# Shaping a minibinder for the ribosomal silencing factor RsfS

The surface in question belongs to RsfS, a ribosomal silencing factor from Chlorobiaceae. It combines several strands, the loops around them, and part of an N-terminal stretch rich in alanine and lysine.

Target sequence: MPAKKKETAAAPKKAPAEKAAPKKAAPVKVAAKRAPAKKAAVREVDVAELLARRAAELTLEKKCEEVRILDVRALTTMTDFFVIVTADSDRKARAAADHVLEALREDGERPLNIEGMETMRWILLDYVDVVVHIFMPEDRRFYDLESLWSDAAVTTVS

The starting binder, 65 residues long: MMEEFLEEYEEIMEEDGNGNGRRRRRLRRFWRRLRRSMSYEELVENLPDDILELYYRALGIPRRR

In silico complex, binder last:
């Protein structure tokens, strides 16, 4: 596979599916995997997956709709999960983003980056292994990240 | 520090003959270390354009000027 560029693995688009533009190839050392004491249970449940579910639940508490978790671990190496939700007003979008930020901060999680808070049409909260996307309905349909990541396993949270 | 990350990236991408598993695990760890070691502004300023485009599209972050 021409590792090269060409996220030819995805539908034929210029989509942000990870291409081999970084080109398709050790550390000799095994990833240390933050091996906590209860290793068997933690190894079966991904911490990033728990974070994604927590973020999704927090947006539901603020009445966001169509709350979905996309598992992209097999599709890209840059992040593990997207949480994609709809907020149908700028006040709801802001309330959901603030709620996620506040609750996760109490859990000890701080975002690497926050975008879109000034317009509220597409808010991005980047927690490294989980990226939360809060969209107004029209913007969610227009950008259609779910089609770009159509091979991802999707969980709808309700 | 970016130069060291880019050299590591190239080493990972030059790994041949190992299916997707080992390279993917190295890349995953590499991206986490890189993202945690630099501010977003530093990442935007220093990543090669083709890698930055993938980063933006995967994460939905508009490119900065």
């Amino acid at each position: 596979m021409p590792a090269k560029k060409k996220e030819t693995a995805a539908a034929p688009k210029k989509a942000p599916a990870e291409k081999a533009a970084p080109k398709k190839a050790a550390p000799v050392k095994v990833a240390a995997k933050r091996a906590p004491a209860k290793k068997a249970a933690v190894r079966e449940v991904d911490v990033a997956e728990l974070l994604a579910r927590r973020a999704a639940e927090l947006t539901l508490e603020k009445k966001c709709e169509e709350v979905r978790i996309l598992d992209v671990r097999a599709l890209t190496t840059m992040t593990d999960f997207f949480v994609i939700v709809t907020a149908d007003s700028d006040r709801k979008a802001r309330a959901a983003a603030d709620h996620v930020l506040e609750a996760l901060r109490e859990d000890g999680e701080r975002p690497l980056n926050i975008e879109g808070m000034e317009t509220m049409r597409w808010i991005l909260l980047d927690y490294v292994d989980v990226v939360v996307h809060i969209f107004m309905p029209e913007d969610r349909r227009f950008y259609d990240l779910e089609s770009l990541w159509s091979d991802a396993a999707v969980t709808t949270v309700s | 520090m970016m130069e060291e990350f880019l050299e590591e990236y190239e080493e990972i991408m030059e790994e041949d003959g190992n299916g997707n598993g080992r390279r993917r695990r190295r890349l995953r760890r590499f991206w986490r270390r890189l993202r945690r070691s630099m501010s977003y502004e530093e990442l935007v300023e220093n990543l090669p354009d083709d890698i930055l485009e993938l980063y933006y599209r995967a994460l939905g972050i508009p490119r900065r000027r």

Every structure and outcome here is computed; nothing has been measured. Each step mutates the running best and is compared with it. We begin with the starting binder, which has no reliable placement on the target, so we cannot yet say what its residues touch.

## Step 1: Y40M and L59N

Binder Y40 in helix 3 loses its ring, and L59 in helix 4 turns polar. Might this variant be expected to bind more poorly?

Prediction: Yes, poorer binding is expected, and we discard it. Losing hydrophobic surface may hurt, but no trustworthy pose shows where.

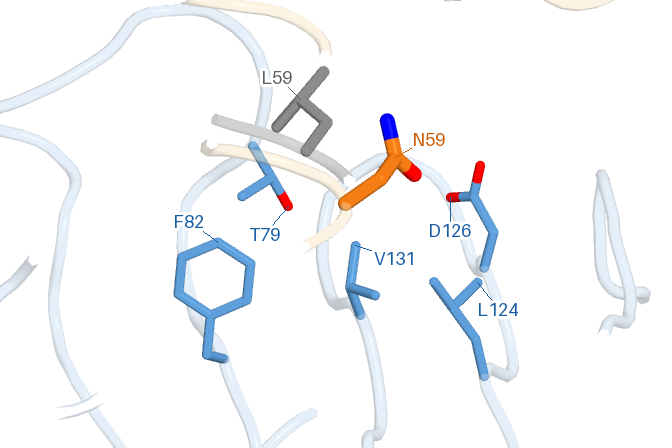
L59N (old side chain gray, new one orange) with target T79, F82, L124, D126 and V131 in blue. In every panel, a dashed line is a polar contact in that particular model; the text follows the consensus of the predictions, so the two can differ.

## Step 2: R22E

Following this charge reversal in the binder's arginine-rich helix 2, how does it compare with the running best?

Prediction: It should bind comparably. Its placement stays uncertain, and R22 remains.

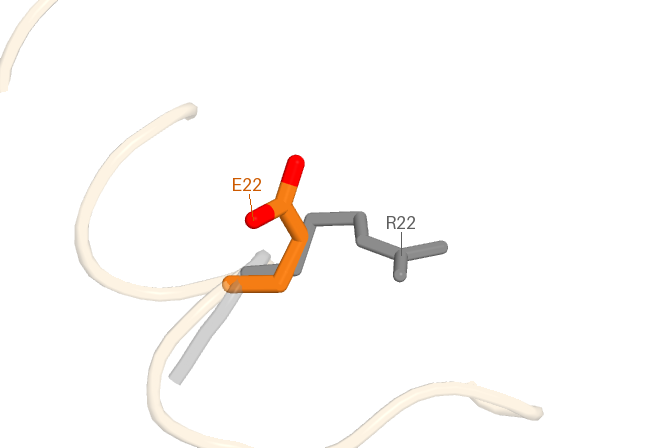
R22E, with the old binder laid onto the new pose and no target residue close enough to draw.

## Step 3: E15D, D50E and L54M

A binder loop acid shortens, a helix 4 acid lengthens, and a nearby leucine becomes methionine. Do these mutations render the binder less effective?

Prediction: No; it is modelled as equally effective. Each swap preserves charge or hydrophobicity, which may be why. None is kept.

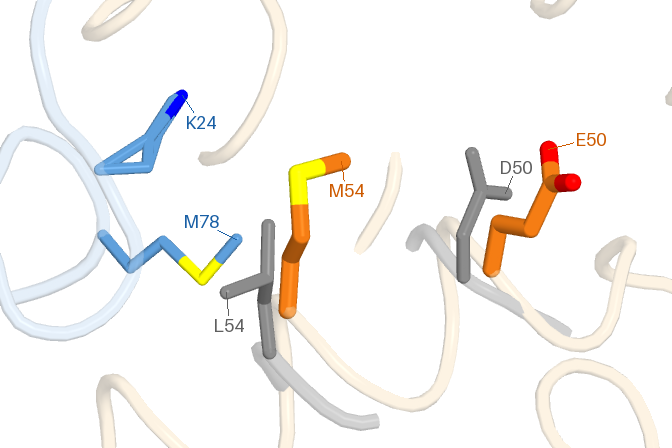
L54M and D50E with target K24 and M78, the old binder laid onto the new pose.

## Step 4: M13E and R57Y

The binder's helix 1 gains an acid, while helix 4 trades a positive charge for a ring. Does this make a better binder?

Prediction: No, it is expected to be no different. No clear docking emerges, and we keep neither mutation.

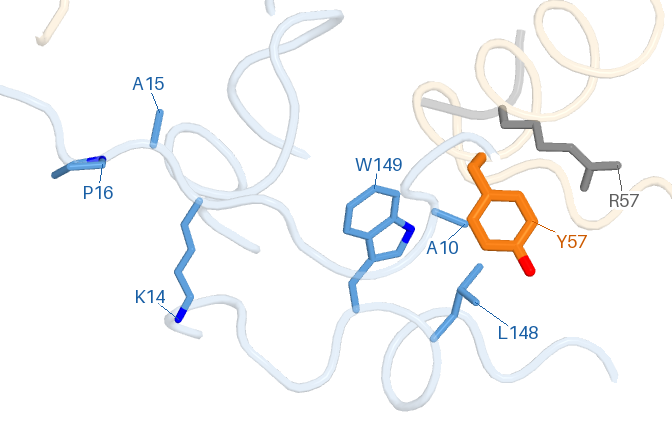
R57Y with target K14, A15, P16, L148 and W149.

## Step 5: R32H and L59K

Binder R32 in helix 2 becomes a mostly neutral histidine, and L59 acquires a charge. Might we expect poorer binding?

Prediction: Yes, and the pair is dropped. Both polar replacements of L59 accompany a predicted loss, suggesting a hydrophobic role, though neither is tested alone.

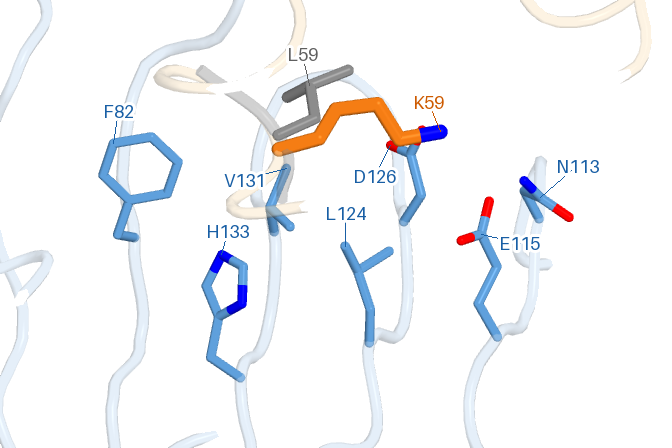
L59K with target F82, L124, D126, V131 and H133.

## Step 6: L27I and R64E

The branch in binder L27 moves closer to the backbone of helix 2, and a charge in the tail reverses. How does this variant compare with the running best?

Prediction: It is computed to bind worse and is set aside. Isoleucine suits helices less well than leucine, but either mutation could be responsible.

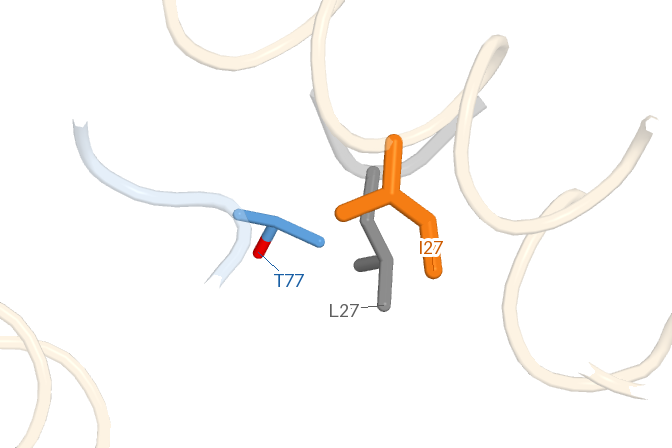
L27I with target T77.

## Step 7: G19S

A glycine in the loop between the binder's first two helices gains a small polar side chain. Does that render it less effective?

Prediction: No; it should be equally effective. The loop seems to tolerate serine, but the pose is still unresolved and G19 stays.

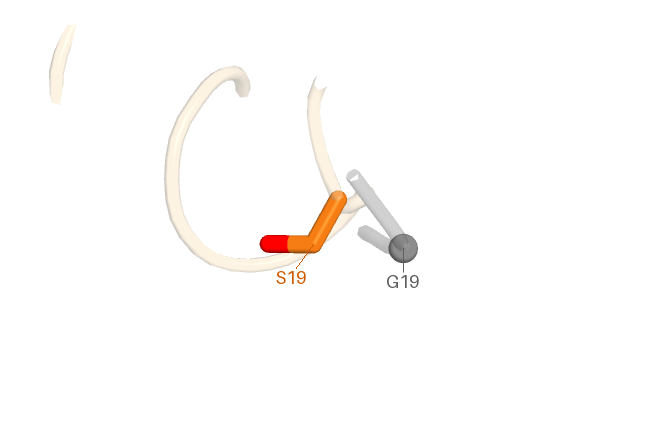
G19S, with no target residue near enough to draw.

## Step 8: Y9N, R29E and D50T

The binder loses a ring in helix 1, reverses a charge in helix 2, and loses an acid in helix 4. Is it a better binder?

Prediction: No, it is modelled as a worse one, and we discard it. Losing the tyrosine might matter, but no dependable contacts separate the three effects.

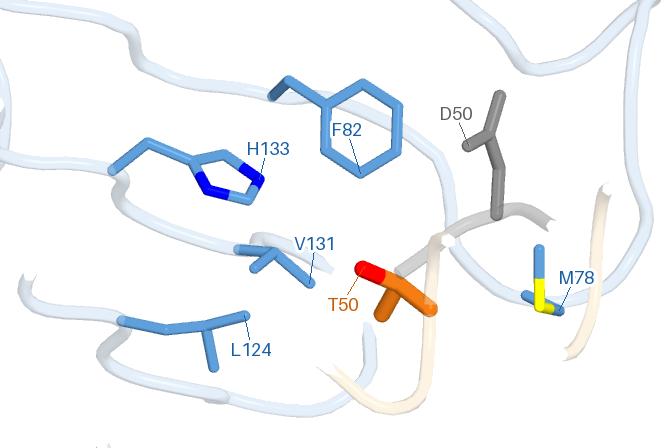
D50T with target M78, F82, L124, V131 and H133, the old binder laid onto the new pose.

## Step 9: R23Y, W31S and L54A

Binder helix 2 gains a tyrosine and loses its tryptophan, while L54 in helix 4 shrinks. Might this variant bind more poorly?

Prediction: Yes, weaker binding is expected, so it goes no further. Trimming two large hydrophobic side chains could remove useful packing, although the uncertain pose cannot confirm that.

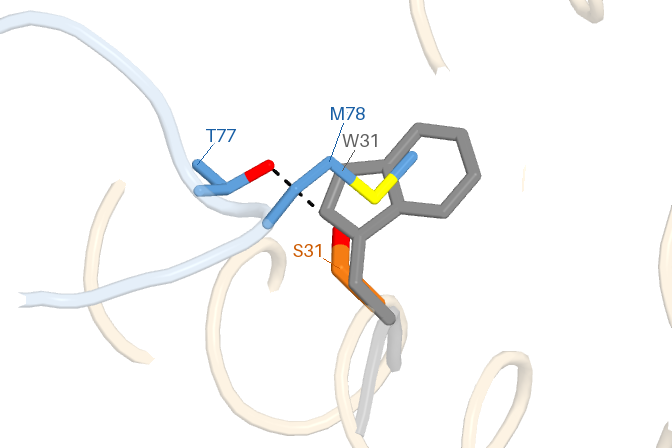
W31S with target T77 and M78, the old binder laid onto the new pose.

## Step 10: R57M

Binder R57 in helix 4 gives way to a long, uncharged side chain. How does the result compare with the running best?

Prediction: It should bind comparably, and is not kept. As in step 4, this charge appears dispensable while the binder remains unplaced.

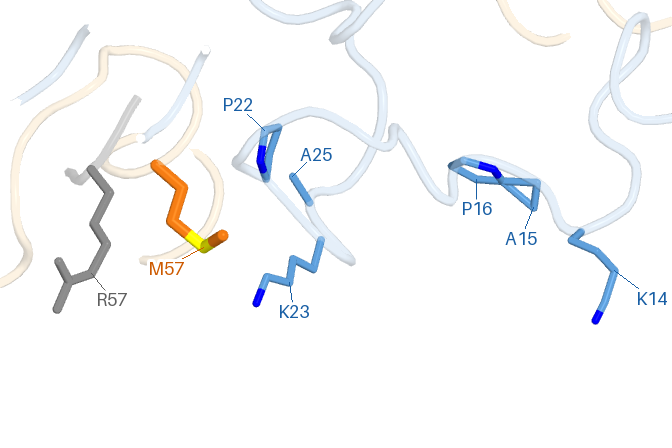
R57M with target K14, A15, P16, P22, K23 and A25.

## Step 11: G60K and I61V

Just past the binder's helix 4, glycine becomes lysine and isoleucine loses a carbon. Does this render the binder less effective?

Prediction: No; similar binding is computed. No settled interface appears, and both original residues stay.

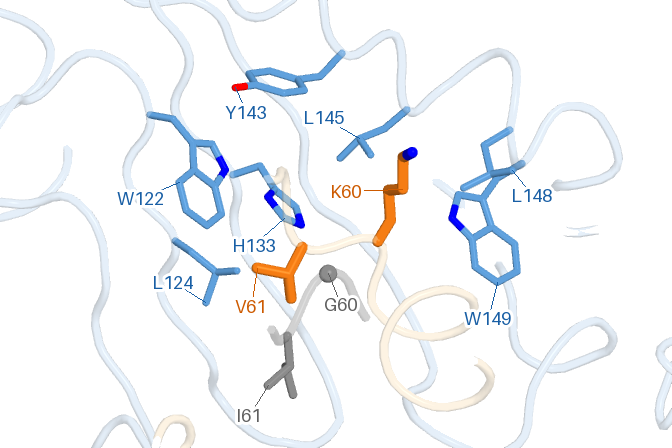
G60K and I61V with target W122, L124, H133, Y143 and W149.

## Step 12: E15S and L54F

Binder E15, in a loop, loses its charge, and L54 in helix 4 becomes aromatic. Do we get a better binder?

Prediction: No, it should be no different, and we retain the starting design. Position 54 seems to accept various large hydrophobic residues, though each comes with other mutations.

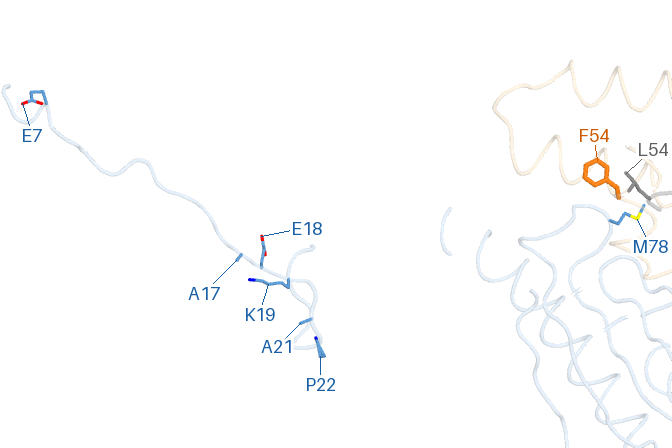
L54F with target A17, E18, K19, A21 and M78.

## Step 13: M1S, D16E and R24H

The binder's first residue becomes serine, a loop acid lengthens, and R24 in helix 2 becomes histidine. Might this variant be expected to bind more poorly?

Prediction: No; it should bind better, and it becomes the running best. A credible pose now appears. Binder H24 hydrogen-bonds to the backbone of target R73 and rests against A74 and T77, while S1 and E16 make no consistent contact. A compact polar ring plausibly suits this target loop, but the gain belongs to the three mutations together.

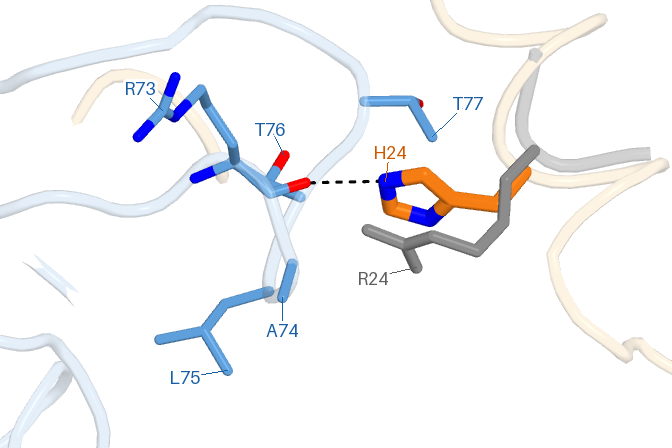
R24H with target R73, A74, L75, T76 and T77.

## Step 14: N18Q and R28K

Binder N18, in a loop, has no lasting contact with the target, whereas R28 in helix 2 forms a salt bridge with target D80. Following these conservative swaps, how does the binder compare?

Prediction: It is expected to bind worse, and is rejected. The pose becomes unreliable again. Lysine keeps the charge, but may not reproduce the reach and hydrogen-bonding geometry of arginine.

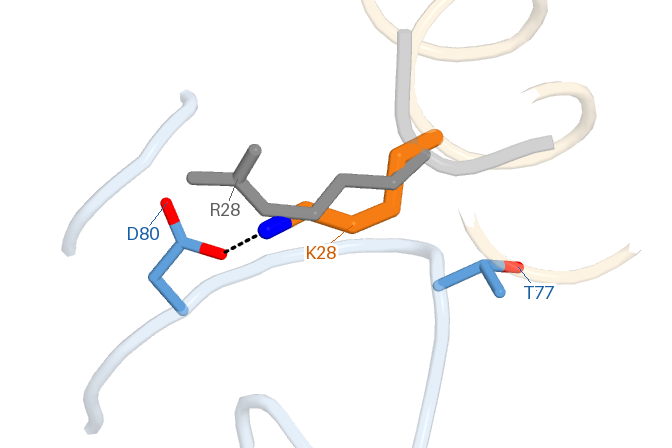
R28K with target T77 and D80.

## Step 15: H24F, R28K and I61L

Binder H24 holds the target's R73 backbone and touches A74 and T77, R28 pairs with D80, and I61 in the tail leans on L124. Does replacing all three render the binder less effective?

Prediction: Yes, it is modelled as less effective, so the step 13 design stands. F24 lies along target A74 through T77, but its ring cannot make the hydrogen bond. K28 reaches the R73 backbone instead, touches T77 and still pairs with D80, while L61 still meets L124. The pose shifts, and binder R35 and L43 both lose target L112. Gains at the loop may thus cost packing on the strands.

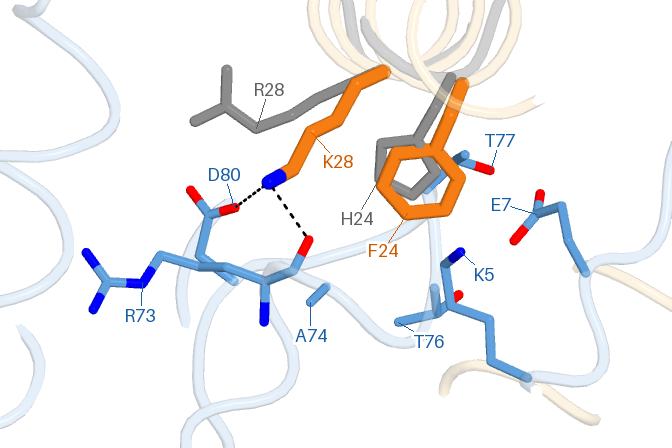
H24F and R28K with target R73, A74, T76, T77 and D80, the old binder laid onto the new pose.

## Step 16: Y56Q

Binder Y56 in helix 4 has no consistent target contact. Does glutamine here make a better binder?

Prediction: Yes, stronger binding is computed, and this is the new running best. Q56 makes no steady contact either, and as the pose shifts, binder L43 loses target L112. The contacts do not explain the gain; an effect on the binder's own fold is possible.

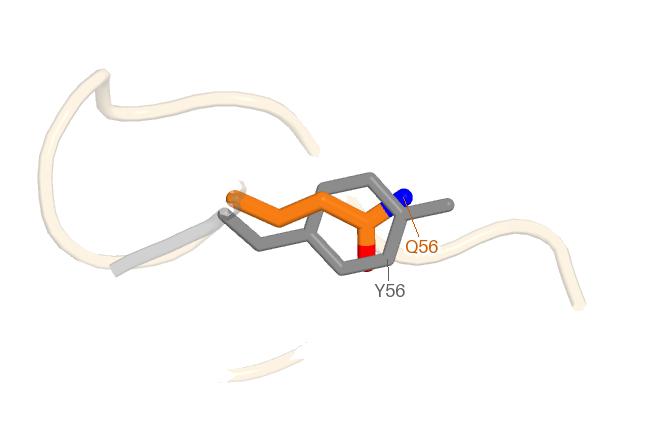
Y56Q, with no target residue within drawing range.

## Step 17: R32K and I51L

Binder R32 in helix 2 hydrogen-bonds to the backbone of target T77 and M78, touches T79, and forms salt bridges with D80 and D129. I51 in helix 4 has no regular contact. Might this variant bind more poorly?

Prediction: No; it should bind better, and we carry both mutations forward. K32 gives up the backbone bonds and T79, keeps the salt bridges, and settles against target V128 and D129. L51 stays clear of the target. In the shifted pose, binder H24 gains target T76, R28 gains T77, and L43 regains L112. The slimmer lysine may let helix 2 seat more closely, or leucine may steady helix 4.

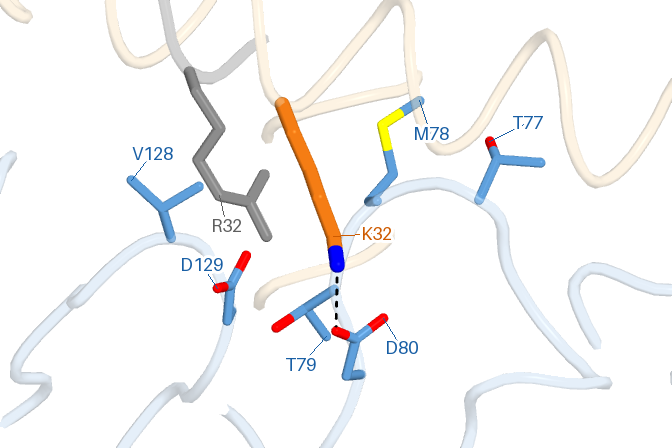
R32K with target T77, M78, T79, D80, V128 and D129.

## Step 18: N18Q and R29D

Neither binder N18, in its loop, nor R29, in helix 2, stays in touch with the target. Following both mutations, how does the binder compare with the running best?

Prediction: It is expected to bind better, and takes over as the running best. The pose shifts, yet neither new residue makes a lasting contact, so the cause is unclear. An acid might ease repulsion among the arginines of helix 2. The presence of N18Q here also makes R28K the likelier cause of the loss in step 14.

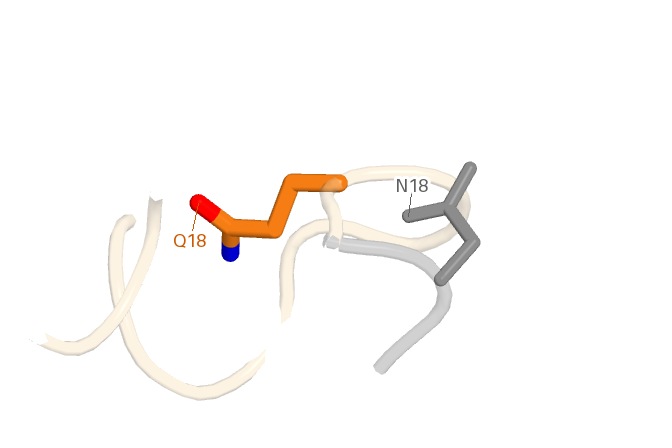
N18Q, with the old binder laid onto the new pose and no target residue close enough to draw.

## The best design

The step 18 design is the overall best, carrying M1S, D16E, N18Q, R24H, R29D, R32K, I51L and Y56Q. It is predicted to bind far better than the start, through a confidently modelled interface.

Its sequence: SMEEFLEEYEEIMEEEGQGNGRRHRRLRDFWKRLRRSMSYEELVENLPDDLLELYQRALGIPRRR

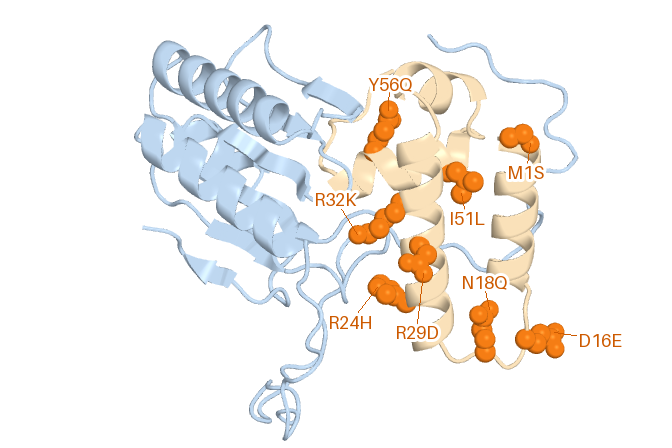
The whole final complex, with the target pale blue, the binder pale orange, and side chains that differ from the start as orange spheres.

## What this target wants

The predictions favor positive charges on binder helix 2 facing the target's acids. R28 pairs with target D80, K32 with D80 and D129, R35 with D126, and R36 with D129. Shape appears to matter too: the best design has lysine at 32, while both variants with lysine at 28 are predicted to bind worse. At 24, the models favor a compact polar ring that can bond to the target's R73 backbone.

Hydrophobic and aromatic residues complete the modelled interface. Binder W31, Y55, A58 and L27 cover target T77 and M78, Y40 and L43 meet L112, and L59 lies against T79 and V131. Binder Y9 and W31 hydrogen-bond to target E18, as Y55 does to D126, while M13 and L54 touch the target's N-terminal stretch.

The predictions argue against polar residues at binder position 59, small ones at 9, 31 and 54, and phenylalanine at 24, although each warning comes from combined mutations. They also favor exploring positions away from the interface, where Y56Q alone improves computed binding.